Student: The target is the outer membrane protein OmpK from Vibrio: SKIFMKFAPRMSLDALTGKDLSFGPVQELYIASLIEWDGANGGVNNQKIGLGSDVMVPWLGKIGVNLYATYLGNDKEWNGYHFATNWFKPFYFFENGSFISYQGYIDYQFGMKDEFASSSTGGAMFNGIYWHSDRFAVGYGLK

The starting minibinder is: MSLIALLAALAKKGISATLEAYNEDGDLILKLKADKDDGTVSAYLSSGDGIFYYNFNYDDDDDDDDDFDFFVFEF

Tutor: All structures and mutation effects here are inferred from a model's predictions, not measured.

Student: The first trial makes A21G, Y22K and D49E in the binder. What happens?

Tutor: The modelled interface deteriorates sharply, and the binder cannot be placed reliably. In its first strand, A21 rests against target M5, and Y22 against target F4 and K6. Glycine removes a side chain and favors strands poorly, while lysine puts like charge near target K6; either could matter. Loop residue D49 has little contact to lose. The starting design remains the parent sequence.

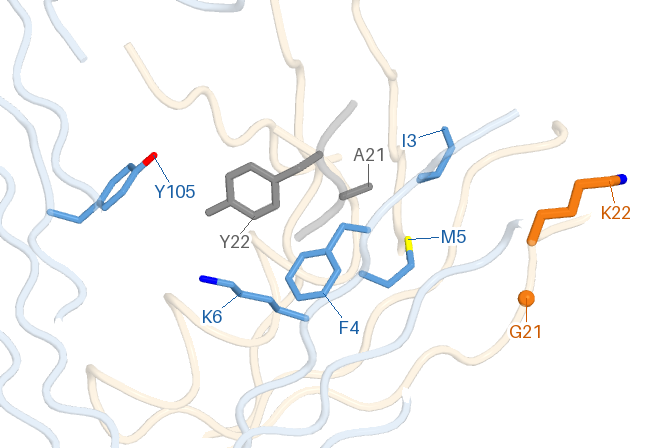
Y22K and A21G overlaid on the parent's pose near target F4, M5 and K6, with old side chains gray, new ones orange and target residues blue. The close-ups each come from a single predicted structure, whose polar contacts are dashed; the text counts only contacts that most of the models share.

Student: What about G14V, S16D and F71W?

Tutor: The predicted effect is negative. V14 gains a backbone hydrogen bond to target S12, and D16 a salt bridge to target R10. However, W71 loses the old phenylalanine's packing against target F136, and binder A17 leaves target F7. Those nonpolar losses may outweigh the gains.

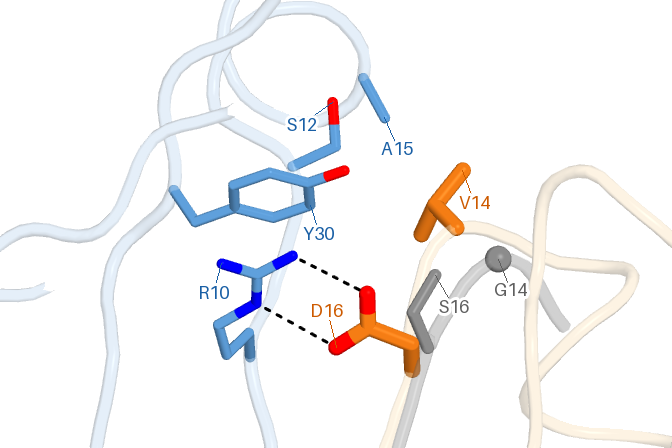
S16D and G14V with target R10, S12 and A15.

Student: And G14M, S16Q and Y44F?

Tutor: Predicted binding is much weaker, with no dependable placement. S16 bonds to target R10 through its backbone, which glutamine could also do, while G14 and Y44 only graze the target. The contacts leave this unexplained.

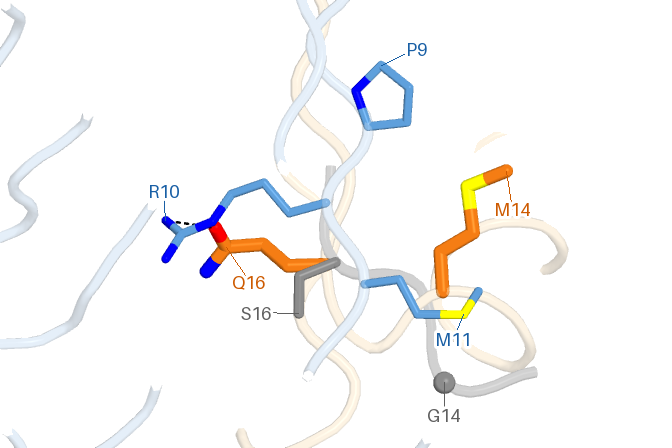
S16Q and G14M near target P9, R10 and M11.

Student: How do E20Q and A21W fare?

Tutor: They come out behind in the prediction. Q20 keeps the backbone bond to target K6, and W21 reaches target I3 as well as M5. But binder L19 loses M5, suggesting that the large ring displaces a useful neighbor.

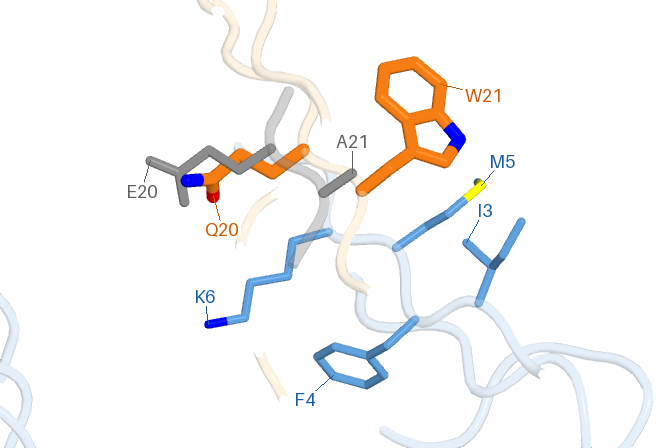
A21W and E20Q with target I3, M5 and K6.

Student: What do A21M, F52Y and F71V do?

Tutor: The variant is inferior by the score. M21 touches target M5, and again binder L19 loses it. Both replaced phenylalanines lie against target F136 in the parent sequence; Y52 loses that contact and V71 hardly keeps it. Either patch could be responsible.

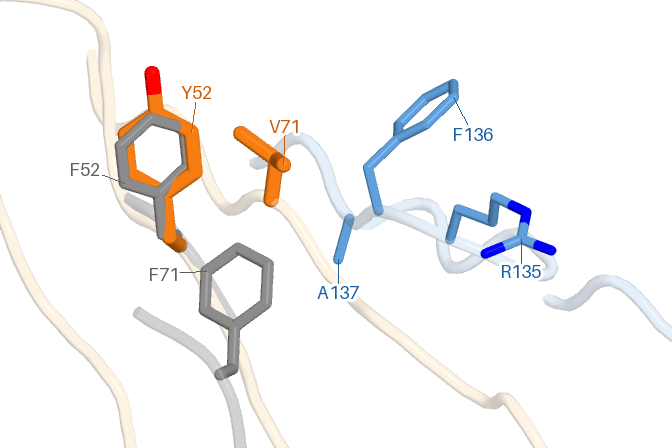
F71V and F52Y near target R135 and F136, with the old binder overlaid on the new pose.

Student: What comes of L6F and S16N?

Tutor: The modelled interface improves, and this becomes the parent sequence. Helix position 6, previously out of contact, now brushes target F7, and N16 retains the backbone bond to target R10. Binder G14 gains a backbone bond to target S12, perhaps extending the strand pairing, and binder K36 meets target Y30. Contacts with target K143 and A137 are lost, and neither mutation can be credited alone.

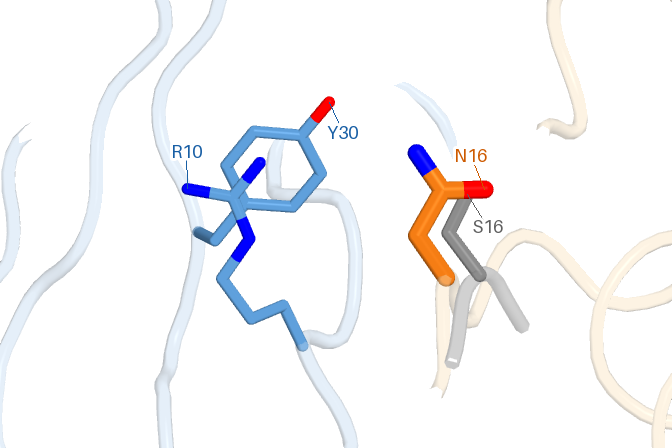
S16N with target R10 and Y30.

Student: How about L19A, I51R and F70S?

Tutor: Predicted binding is weaker. L19 lies against target M5 and F7, which alanine is too short to cover, and binder A21 also loses M5. Positions 51 and 70 have only marginal contacts beforehand, so the lost hydrophobic packing is the likeliest cause.

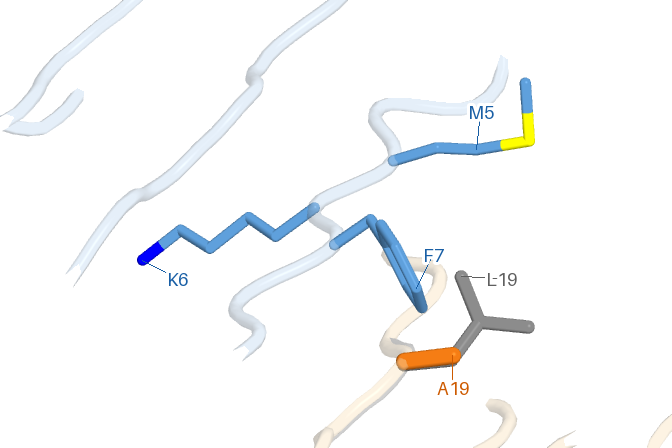
L19A with target M5, K6 and F7.

Student: And L19Q, N23I and F70M?

Tutor: They fall far behind in the prediction, leaving the binder's position uncertain. Glutamine brings a polar amide to leucine's greasy site by target M5 and F7, plausibly a poor match. N23 and F70 only skim the target, though their mutations may contribute.

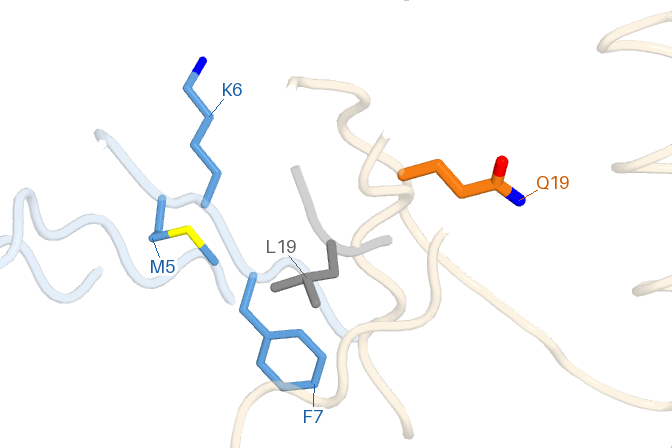
L19Q overlaid on the parent's pose near target M5, K6 and F7.

Student: What is the result of K36R and F70Q?

Tutor: The predicted effect is strongly negative. Loop residue K36 forms a salt bridge with target E28 and leans on target Y30; arginine keeps the charge but makes neither interaction. Position 70 grazes target R135 before and after, so the evidence points toward K36R, whose broader tip may fit poorly.

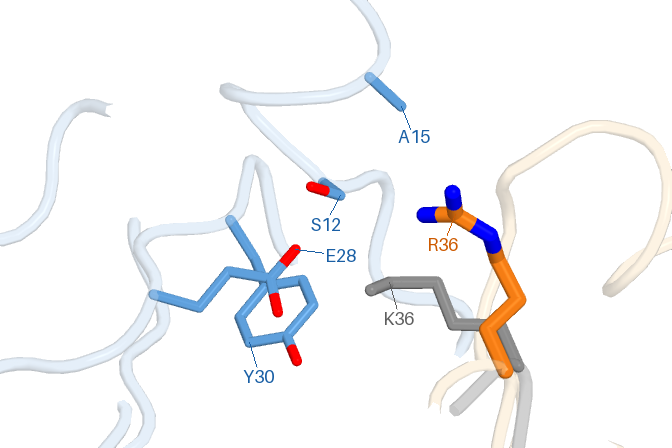
K36R with target E28, Y30, S12 and A15.

Student: What about N16D and A17S?

Tutor: The prediction is essentially unchanged, so the parent sequence stays. D16 preserves the backbone bond to target R10. S17 keeps target F7 but loses P9, and binder E24 loses a hydrogen bond to target K2, apparently at little net cost.

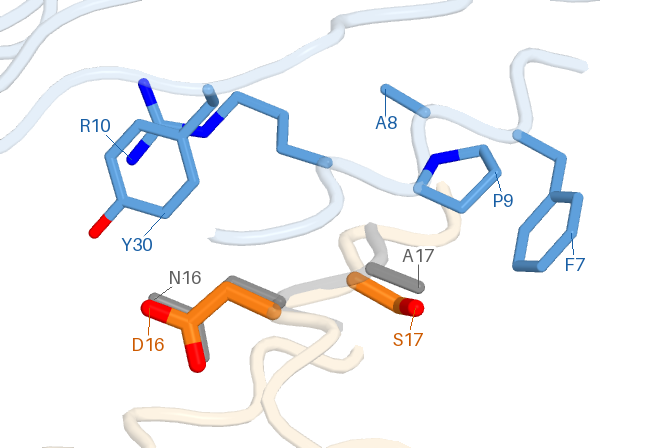
N16D and A17S with target F7, P9 and R10.

Student: And F73D with F75L?

Tutor: They come out about level and are not kept. Neither tail position holds a lasting target contact before or after, which probably explains why even a new charge is tolerated.

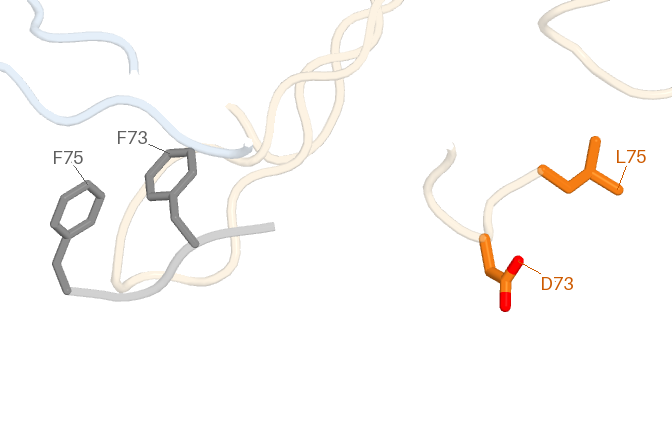
F73D and F75L, with the old binder overlaid on the new pose and no target residue near enough to draw.

Student: How do N16A, A17G and D69K fare?

Tutor: The variant is far inferior by the score, with no trustworthy arrangement of the complex. Glycine removes the side chain touching target F7 and P9 and may loosen the strand beside position 16's bond to target R10. D69K also puts positive charge near target R135, so the causes cannot be separated.

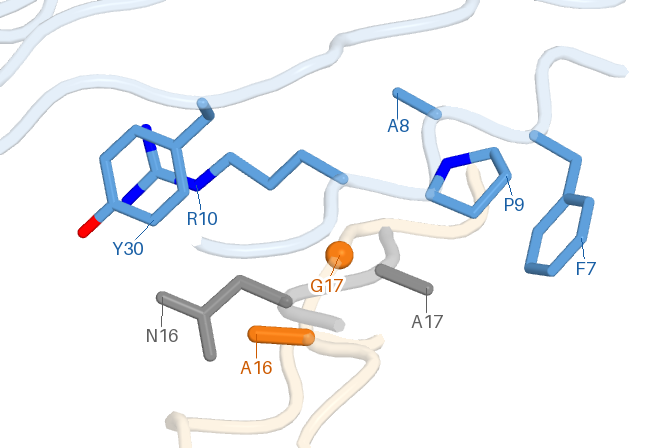
N16A and A17G near target F7, P9 and R10.

Student: What do N16D and S47T do?

Tutor: The predicted effect is neutral, and neither is carried forward. Position 47 stays clear of the target, and D16 again keeps the backbone bond to target R10. Aspartate thus seems tolerable here, making it a less likely culprit in the earlier S16D trial.

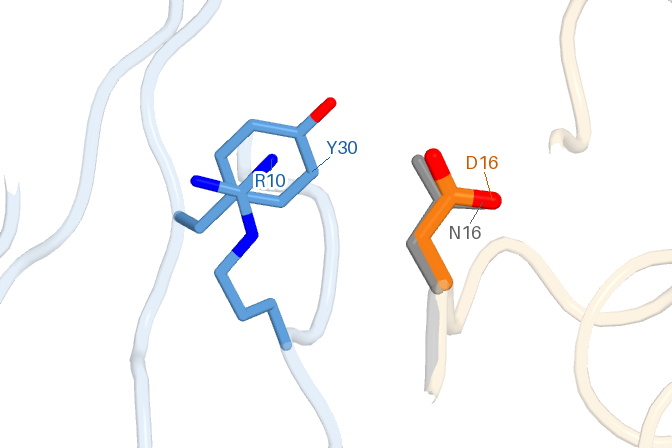
N16D with target R10 and Y30.

Student: What happens with T18K and A21S?

Tutor: The modelled interface deteriorates greatly, and no reliable pose emerges. T18 pairs with the backbone of target A8. Lysine loses threonine's strand-favoring branched shape and may repel nearby target K6, while serine makes the contact with target M5 more polar. Either might upset the pairing.

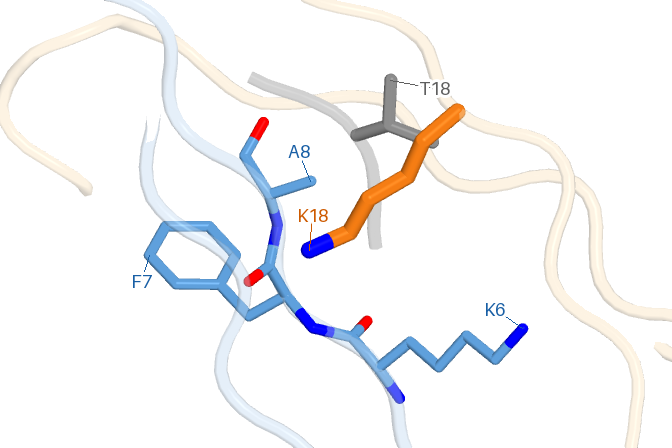
T18K overlaid on the parent's pose near target K6, F7 and A8.

Student: And N16Y, L19W and N23Q?

Tutor: Predicted binding is far weaker, without a convincing placement. Large rings replace N16, opposite target R10, and L19, against target M5 and F7, while position 23 has little contact to begin with. Crowding is plausible but unconfirmed.

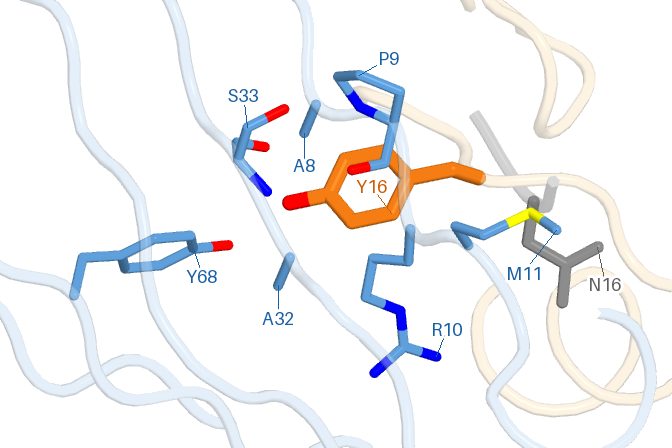
N16Y overlaid on the parent's pose near target P9, R10 and M11.

Student: What comes of Y22V, Y53W and F75Q?

Tutor: They come out ahead in the prediction, giving a new parent sequence. Y53, in the fourth strand, only brushes target R135. Tryptophan nestles against target F99, H132, R135 and F136, with hydrogen bonds to the backbones of S133 and R135, which may drive the gain. V22 gives up target K6 but keeps its packing and backbone bond with F4, and binder E24 gains a backbone bond to target K2. Q75 stays out of contact.

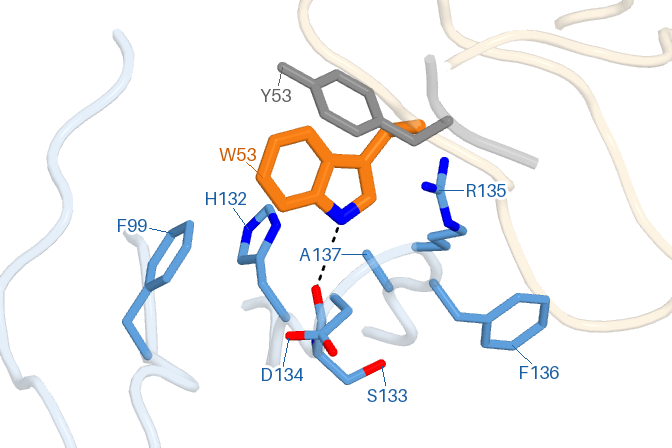
Y53W with target F99, H132, S133, R135 and F136.

Student: How about T18I, F52E and W53F?

Tutor: The variant is inferior by the score. I18 preserves the bond to target A8, but F53 loses all of tryptophan's contacts, E52 loses a light touch on target R135 and F136, and binder Y54 leaves R135. The fourth strand appears to disengage, perhaps because phenylalanine lacks a side-chain hydrogen-bond donor or glutamate suits F136 poorly.

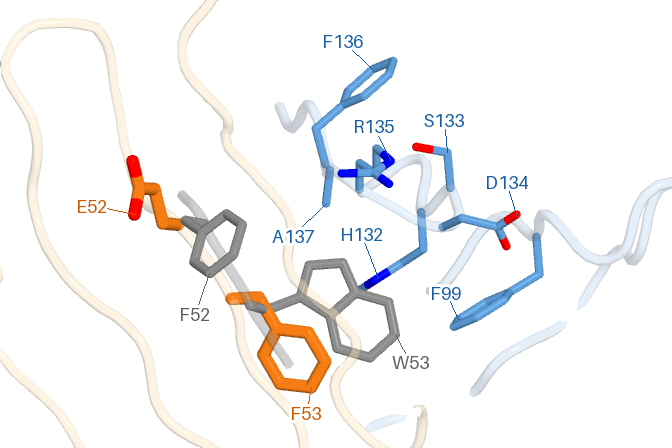
W53F and F52E near target H132, R135 and F136.

Student: And T18V, W53K and F70D?

Tutor: The predicted effect is positive, and all are kept. K53 gives up target F99 and S133 but hydrogen-bonds to H132, retains the backbone bond to R135, and lays its long chain against R135 and F136. Strand-favoring V18 keeps the bond to target A8, and position 70 remains out of contact. Binder D37 also loses both a repulsion from target D54 and a salt bridge with target K62. No single mutation can claim the gain.

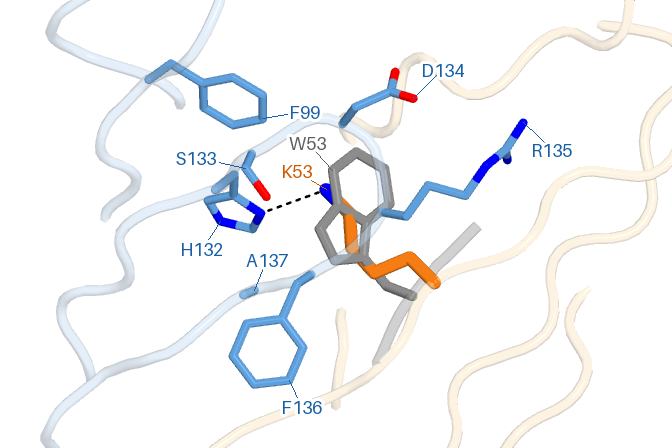
W53K with target H132, R135 and F136.

Student: Which design is best overall?

Tutor: This one, carrying L6F, S16N, T18V, Y22V, Y53K, F70D and F75Q. It is far superior to the start by the score, and its predicted interface is confident: MSLIAFLAALAKKGINAVLEAVNEDGDLILKLKADKDDGTVSAYLSSGDGIFKYNFNYDDDDDDDDDFDDFVFEQ

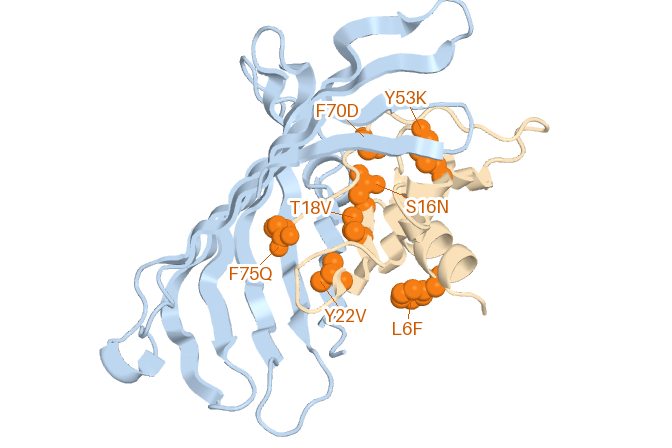
The final complex, with the target pale blue, the binder pale orange and side chains that differ from the start as orange spheres.

Student: What does this target want from a binder?

Tutor: The predictions favor strand pairing, with binder positions 14 to 24 running along the target backbone from S12 back to K2. Valine suits 18 and 22, and asparagine or aspartate suits 16. Facing target M5, F7 and P9, they favor a small residue at 17, leucine at 19 and alanine at 21.

At a second patch, binder 51 and 53 pair with target A137 and R135. The favored choices are phenylalanine at 52, against target F136, and a long side chain that both packs and donates a hydrogen bond at 53, such as lysine or tryptophan. Binder K36 is best kept opposite target E28, while tail positions 73 and 75 appear permissive.

The predictions argue against glycine at 17 or 21, bulk at 21, lysine at 18 or 22, arginine at 36, and shrinking, enlarging or adding polarity to L19. Each of these comes with other mutations, so the warnings remain inferences.